# A minibinder against a Mucilaginibacter acetyltransferase

Our starting design is an 82-residue minibinder that lays one of its strands alongside a strand of its target, a GNAT family acetyltransferase from Mucilaginibacter.

The target sequence: MLIQIQNTTPADIPAIFNLYDEAIAYQKQVGNNYWLGFGVALIEKEINENRHFKILLDGKIGGTFIITLDDKLIWKLAQDDPAVYIHRIATAQASRGNDLVKHIIEWAKTYAQQHQLSFIRMDTGSGNQRLINYYERCGFTVINTNTTVDYTPDLPAHYESGIFTLLEMAVKY

The starting binder: MIRVDGGIMVVVLPLVDRDEESGETTEYDSWFIINRSQIPELLAYLAREYPDNGIDLEALREAMLQALADAEAAADADAASQ

Folding the sequences together gives this model.
Amino acid sequence: MLIQIQNTTPADIPAIFNLYDEAIAYQKQVGNNYWLGFGVALIEKEINENRHFKILLDGKIGGTFIITLDDKLIWKLAQDDPAVYIHRIATAQASRGNDLVKHIIEWAKTYAQQHQLSFIRMDTGSGNQRLINYYERCGFTVINTNTTVDYTPDLPAHYESGIFTLLEMAVKY
Amino acid sequence: MIRVDGGIMVVVLPLVDRDEESGETTEYDSWFIINRSQIPELLAYLAREYPDNGIDLEALREAMLQALADAEAAADADAASQ
């Protein structure tokens, strides 16, 4: 199985929404807080800004994620360190068991080196200990387990009462 | 660009896709995350899917093998520095 990562294009938008639908269904099935969906204008903006990525398994889309270079909503008390923030990982059920998150992490190490960044950062809901343990085995350090956001109605609803665990990996040069 | 860490290799290649219907092309970087045993698989994939991208597959093969050799030598030097 050959794993390839590249930016998404507007032609990918139907497949992107299919991946989001599968991720939301899984979140509901396991009883977690779940995403309420995403508007096409947001996805188009992320694509146009080269912040939206697809994961290809033998040339076929099996996952997606986005990045940012800041995250004041979650990491509001973070120092002014140059970092890449990984968000919105969605994988097809058929693609699970291929270590796609480990591939994203190796991509992120390379991306961060290319862009002179010091950290790779992510967050997840604090109740998902299995996922947090998995990220730790991938080389992330838990920074904080009780972060909340200053919620406003224009934010995704899952932030309103969410408690987040912050995870960080230093980029080696 | 080729990055090697712990037996994992990231190969970054500028690729060009062409839409068969419109003739339009899109240029983008593609990141391949592979181990040593997948080098033949990557070369075969590039030959099959990107035959007109001008990729020198033999030179790429040698660059990947050299990057692995350099990573192994660096690890040996660290182990021997004590």

At the centre, W31 and I33 in the binder's third strand form backbone hydrogen bonds with target I5 and I3, and their side chains reach a target helix bearing H103, E106, W107 and T110. Binder M1, R3, I8 and V10 also lean on that helix. On the other flank, binder Q38, E41, L42 and Y45 gather around the target's N-terminus.

Every structure here is computed, and every effect on binding is a model's estimate rather than a measurement. Each mutant is built from the running best and compared with it, and swap positions always refer to the binder.

## The flanks and the second strand

We begin with R to P at position 3, F to L at position 32 and E to R at position 41. Together they are predicted to be deleterious. R41 replaces a like-charge encounter with a salt bridge to target D58, but gives up hydrogen bonds to the backbone of target M1 and L2. P3 loses the salt bridge to target E106, and L32 no longer reaches target L2. Binder I8 and V10 also lose touch with target E106. The losses seem to outweigh the new charge pair, though we cannot blame any one swap.

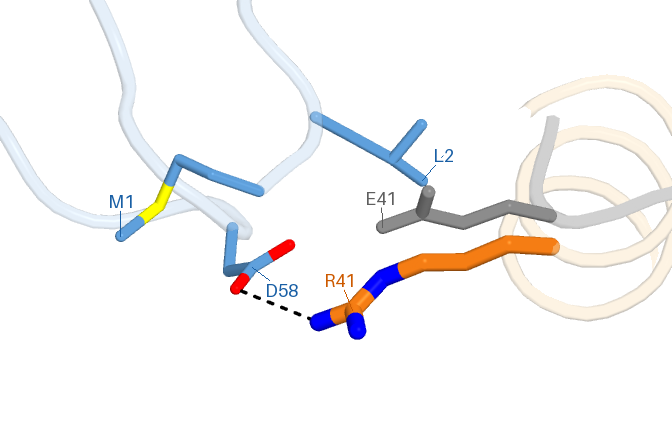
E to R at position 41 beside target M1, L2 and D58, with the old side chain gray, the new one orange and target residues blue. Only one of the repeated predictions is pictured each time, with dashes for its possible hydrogen bonds; the description keeps to bonds found in a majority of the models.

Next come M to L at position 1, R to Q at position 3 and F to S at position 32. This mutant is a far poorer predicted binder, and the model cannot place it reliably. The original M1 and R3 rest against the target helix, while F32 covers target L2 and Q4. Removing both a salt bridge and an aromatic surface may leave too little support.

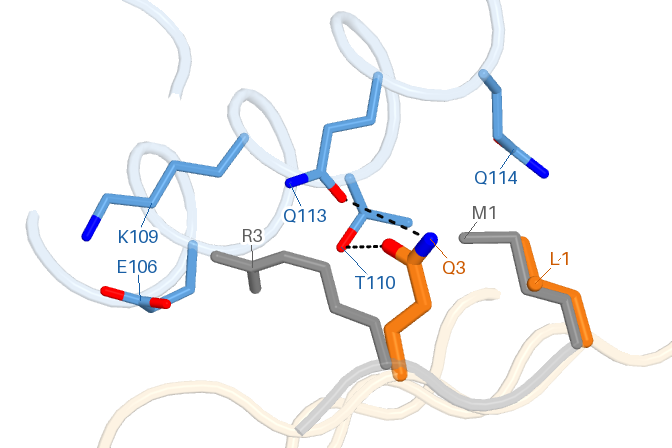
R to Q at position 3 and M to L at position 1, with target E106, K109, T110, Q113 and Q114.

Now take L to W at position 15, F to M at position 32 and E to M at position 41. The prediction is strongly deleterious, again without a dependable arrangement of the chains. In the starting design, L15 only grazes target Q4, while F32 and E41 both meet target L2. Methionine offers neither a flat ring nor glutamate's hydrogen bonding, though the bulky tryptophan could also be responsible.

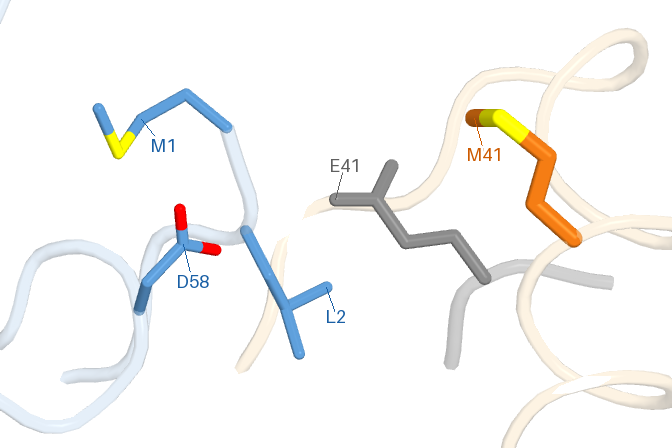
E to M at position 41, overlaid on the earlier design's pose, with target M1, L2 and D58.

What about M to L at position 9, on its own? It is predicted to be strongly deleterious. Neither side chain has a lasting contact with the target, but the neighbouring binder V10 loses its contact with target E106. That hardly explains so large an effect. Perhaps branched leucine changes how the binder's own sheet is supported. The starting design remains the running best.

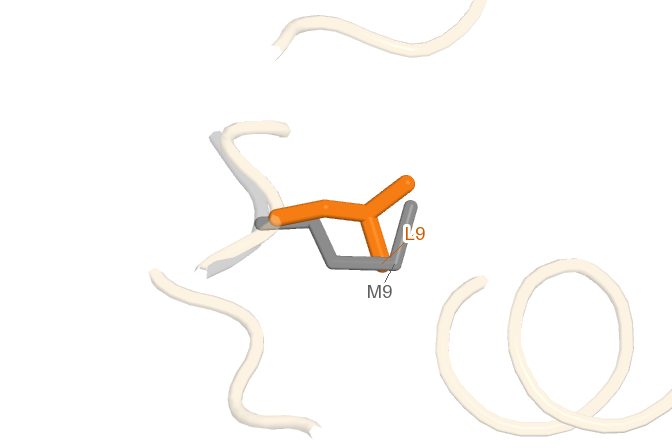
M to L at position 9, with no target residue near enough to draw.

## The paired strand and its surroundings

Our next mutant combines P to E at position 14, S to T at position 30 and W to Y at position 31. It is a better predicted binder and becomes the running best. T30 keeps serine's hydrogen bonds to target Q4 and Q6 and, larger by a methyl group, also nestles against that Q6. Y31 gives up side-chain contact with target I5, but retains the backbone pairing and still lies against target W107 and T110. It also reaches target Q114 and hydrogen bonds to it. E14 has no regular target partner. The added contacts plausibly help, although the swaps are not tested separately.

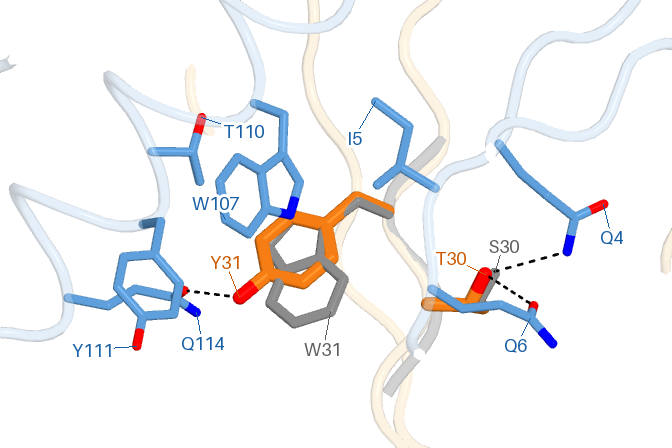
W to Y at position 31 and S to T at position 30, with target Q4, I5, Q6, W107, T110, Y111 and Q114.

From there we try Y to Q at position 28, Y to K at position 31 and E to S at position 41. Predicted binding is far poorer, and no trustworthy placement emerges. In the running best, Y28 touches target Q6, Y31 sits against the target helix, and E41 holds target M1 and L2. Lysine may be a poor substitute for a ring beside target W107, but all of these sites change at once.

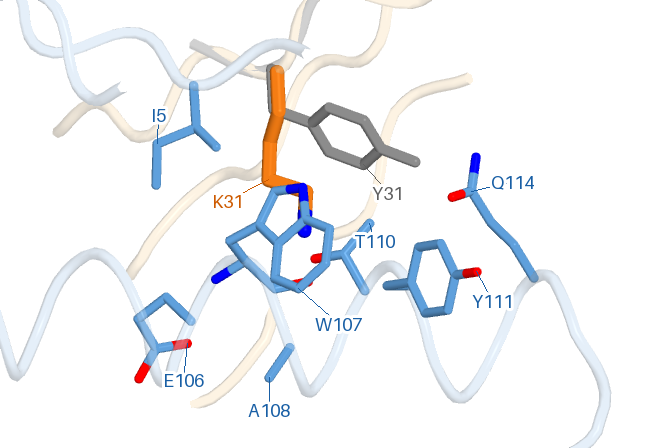
Y to K at position 31, overlaid on the earlier design's pose, with target residues including I5, W107, T110 and Q114.

Consider R to Q at position 3, Q to L at position 38 and Y to L at position 45. This set is predicted to be strongly deleterious, leaving the binder's position uncertain. Beforehand, R3 pairs with target E106, Q38 hydrogen bonds to the backbone of target M1, and Y45 to target Q4. Glutamine lacks the charge and leucine the polar groups, so both flanks may loosen together.

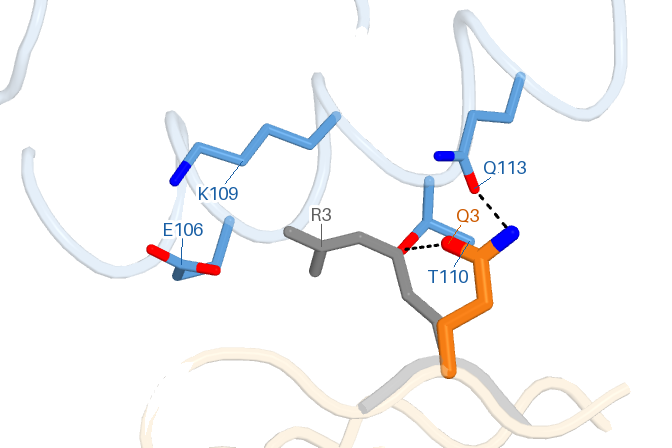
R to Q at position 3, with target E106, K109, T110 and Q113.

Then we have T to L at position 30 with I to S at position 33. The result is a much poorer predicted binder, whose contacts are too uncertain to read. Leucine's side chain cannot reproduce the hydrogen bonds from T30 to target Q4 and Q6. Serine lacks the nonpolar bulk that I33 sets against target I5 and H103. Either loss could matter.

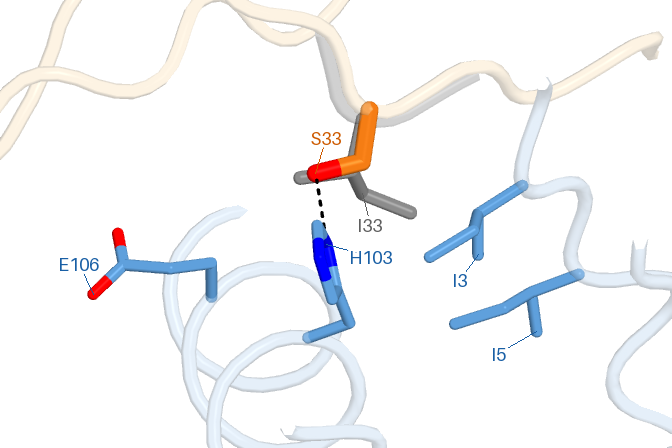
I to S at position 33, with target I3, I5, H103 and E106.

Along the same strand come F to R at position 32, I to E at position 33 and I to K at position 34. These are predicted to be highly deleterious, and the model finds no convincing complex. Previously F32 meets target Q4, I33 meets target I5 and H103, and I34 just brushes target L2. Charged groups are costly to shield from water, so this run of them may upset the interface, the binder's fold or both.

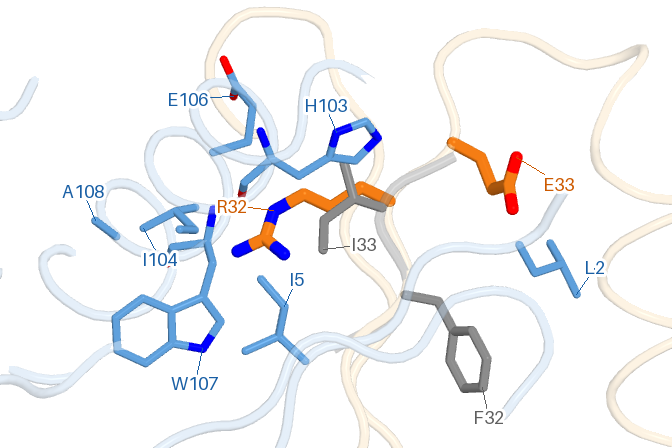
I to E at position 33 and F to R at position 32, overlaid on the earlier design's pose, with target residues including L2, I5, H103 and E106.

Now a single swap, Y to F at position 28. It is predicted to be beneficial, and we carry it forward. Either ring rests on target Q6, so that contact does not need the hydroxyl. Elsewhere, binder Y45 loses its hydrogen bond to target Q4. These contacts do not explain the gain.

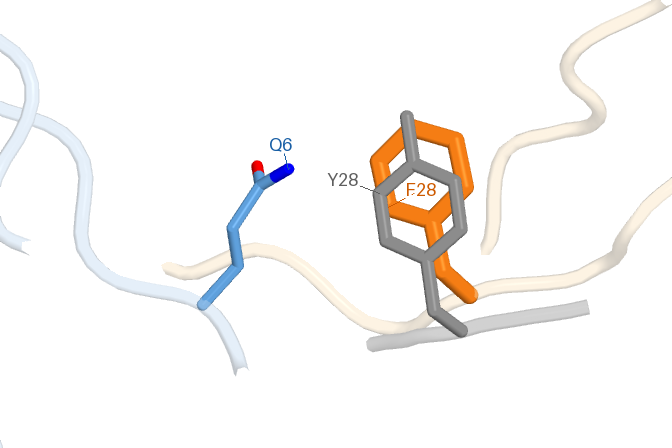
Y to F at position 28, beside target Q6.

## The rim and the binder's helices

We turn to I to A at position 8. This makes a poorer predicted binder, so isoleucine stays. Alanine still touches target E106, and binder D5 even gains a salt bridge to target K109. A reasonable inference is that the smaller side chain covers less surface, or supports the strand less well.

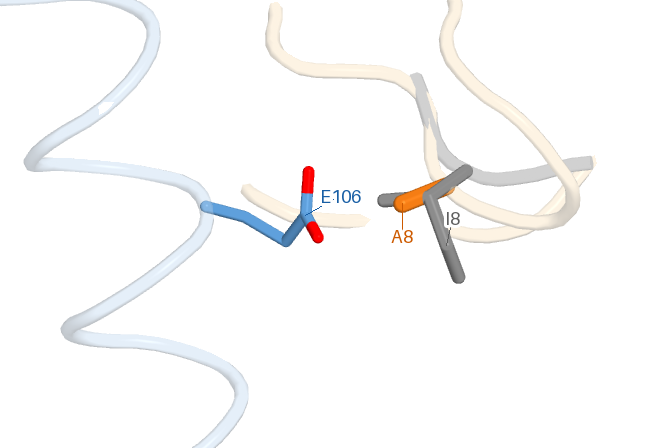
I to A at position 8, beside target E106.

In the binder's helices, we try P to S at position 40, E to D at position 72 and D to A at position 76. The combination is predicted to be beneficial and gives a new running best. None of these positions holds a persistent target contact before or after, so the interface offers no explanation. Alanine generally suits a helix better than aspartate does, which makes an indirect effect possible.

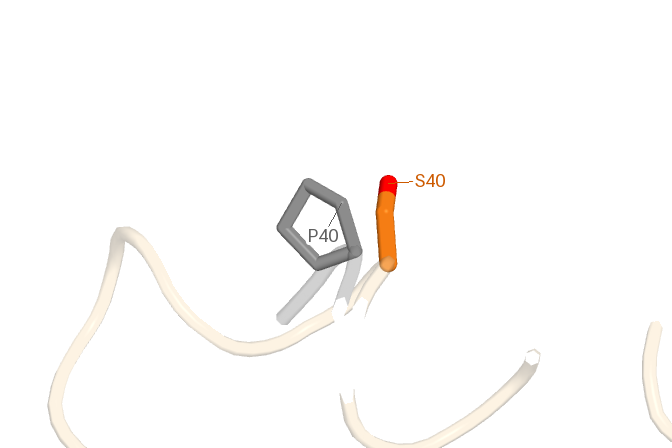
P to S at position 40, with no target residue near enough to draw.

## Along the third strand

Here are E to P at position 27 and D to T at position 29. We get a better predicted binder, and both swaps join the running best. Position 27 has no stable target contact either way, and T29 only skims target I5 and Q6, as aspartate does. The contacts leave the cause open, though removing negative charge or adding strand-friendly threonine might contribute.

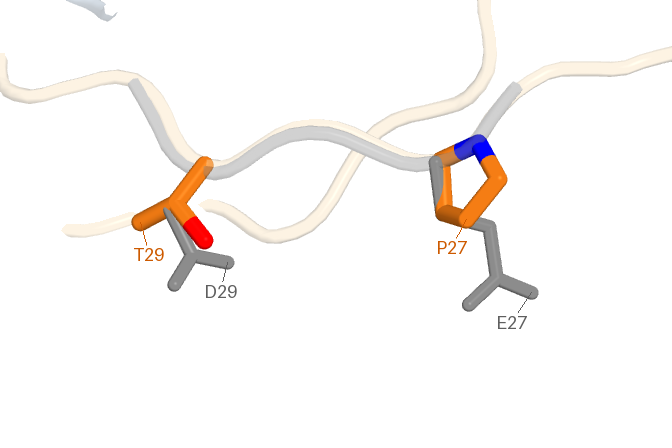
D to T at position 29 and E to P at position 27, with no target residue near enough to draw.

Another mutant brings F to Y at position 28, T to S at position 30 and D to E at position 78. It is predicted to be neutral, and the running best stands. Y28 still meets target Q6, S30 keeps the hydrogen bonds to target Q4 and Q6, and position 78 stays out of the interface. Phenylalanine's earlier advantage may therefore depend on context, or be masked by the accompanying swaps.

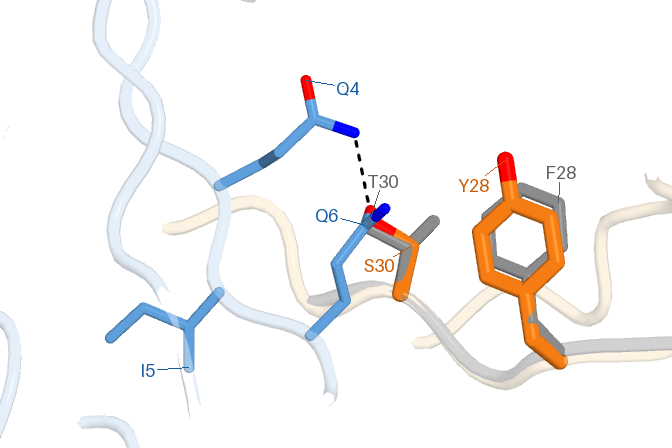
T to S at position 30 and F to Y at position 28, with target Q4, I5 and Q6.

Now pair T to K at position 30 with I to S at position 33. The predicted effect is strongly deleterious. K30 still hydrogen bonds to target Q4 and Q6. S33 keeps the backbone pairing and adds a hydrogen bond to target H103, but loses isoleucine's contacts with target I5 and E106. The binder shifts, separating its Y45 from target D58 and G59 and breaking the bond from its Y50 to target Q4. Both mutants with serine at position 33 fare badly, suggesting a need for nonpolar bulk, although both also alter position 30.

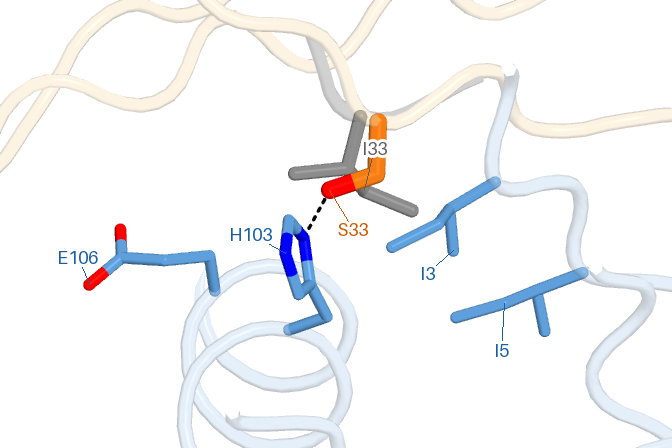
I to S at position 33, with target I3, I5, H103 and E106.

Take F to Y at position 28, T to L at position 29 and T to S at position 30. Predicted binding is essentially unchanged, so these swaps are not kept. Y28 and S30 preserve the contacts around target Q4 and Q6, and L29 remains at the fringe of target I5 and Q6. Position 29 apparently does not require threonine in particular.

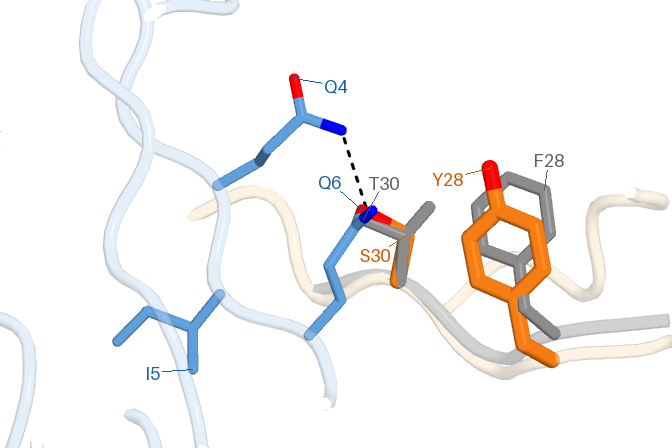
T to S at position 30 and F to Y at position 28, beside target Q4, I5 and Q6.

## The whole interface

The overall best design is a far better predicted binder than the start. It carries the new residues E14, P27, F28, T29, T30, Y31, S40, D72 and A76.

Its sequence: MIRVDGGIMVVVLELVDRDEESGETTPFTTYFIINRSQISELLAYLAREYPDNGIDLEALREAMLQALADADAAAAADAASQ

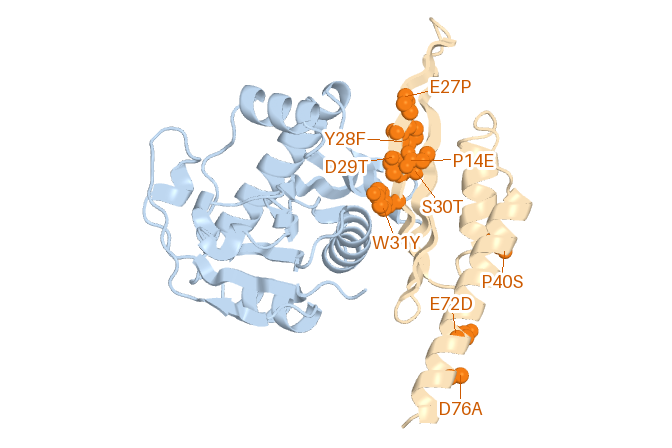
The final complex, with the target pale blue, the binder pale orange and side chains that differ from the start as orange spheres.

So what does this target want? The predictions favor a binder strand paired with target I3 and I5 through positions 33 and 31. Along it, they favor an aromatic ring at 28, a small hydroxyl side chain at 30 for target Q4 and Q6, a ring at 31 against target W107 and T110, phenylalanine at 32 and nonpolar bulk at 33. Tyrosine at 31 also offers a hydrogen bond to target Q114.

Around that strand, the favored designs keep binder M1, R3, I8 and V10 against the target helix, although the final model no longer shows the R3 salt bridge. They also keep binder Q38, E41, L42 and Y45 around the target's N-terminus.

The clearest swaps to avoid are alanine at 8 and leucine at 9, each predicted to be deleterious alone. With less certainty, because the swaps come in groups, the predictions also discourage charges at 31 to 34, serine at 33, large side chains at 30 and stripping polar contacts from the flanks.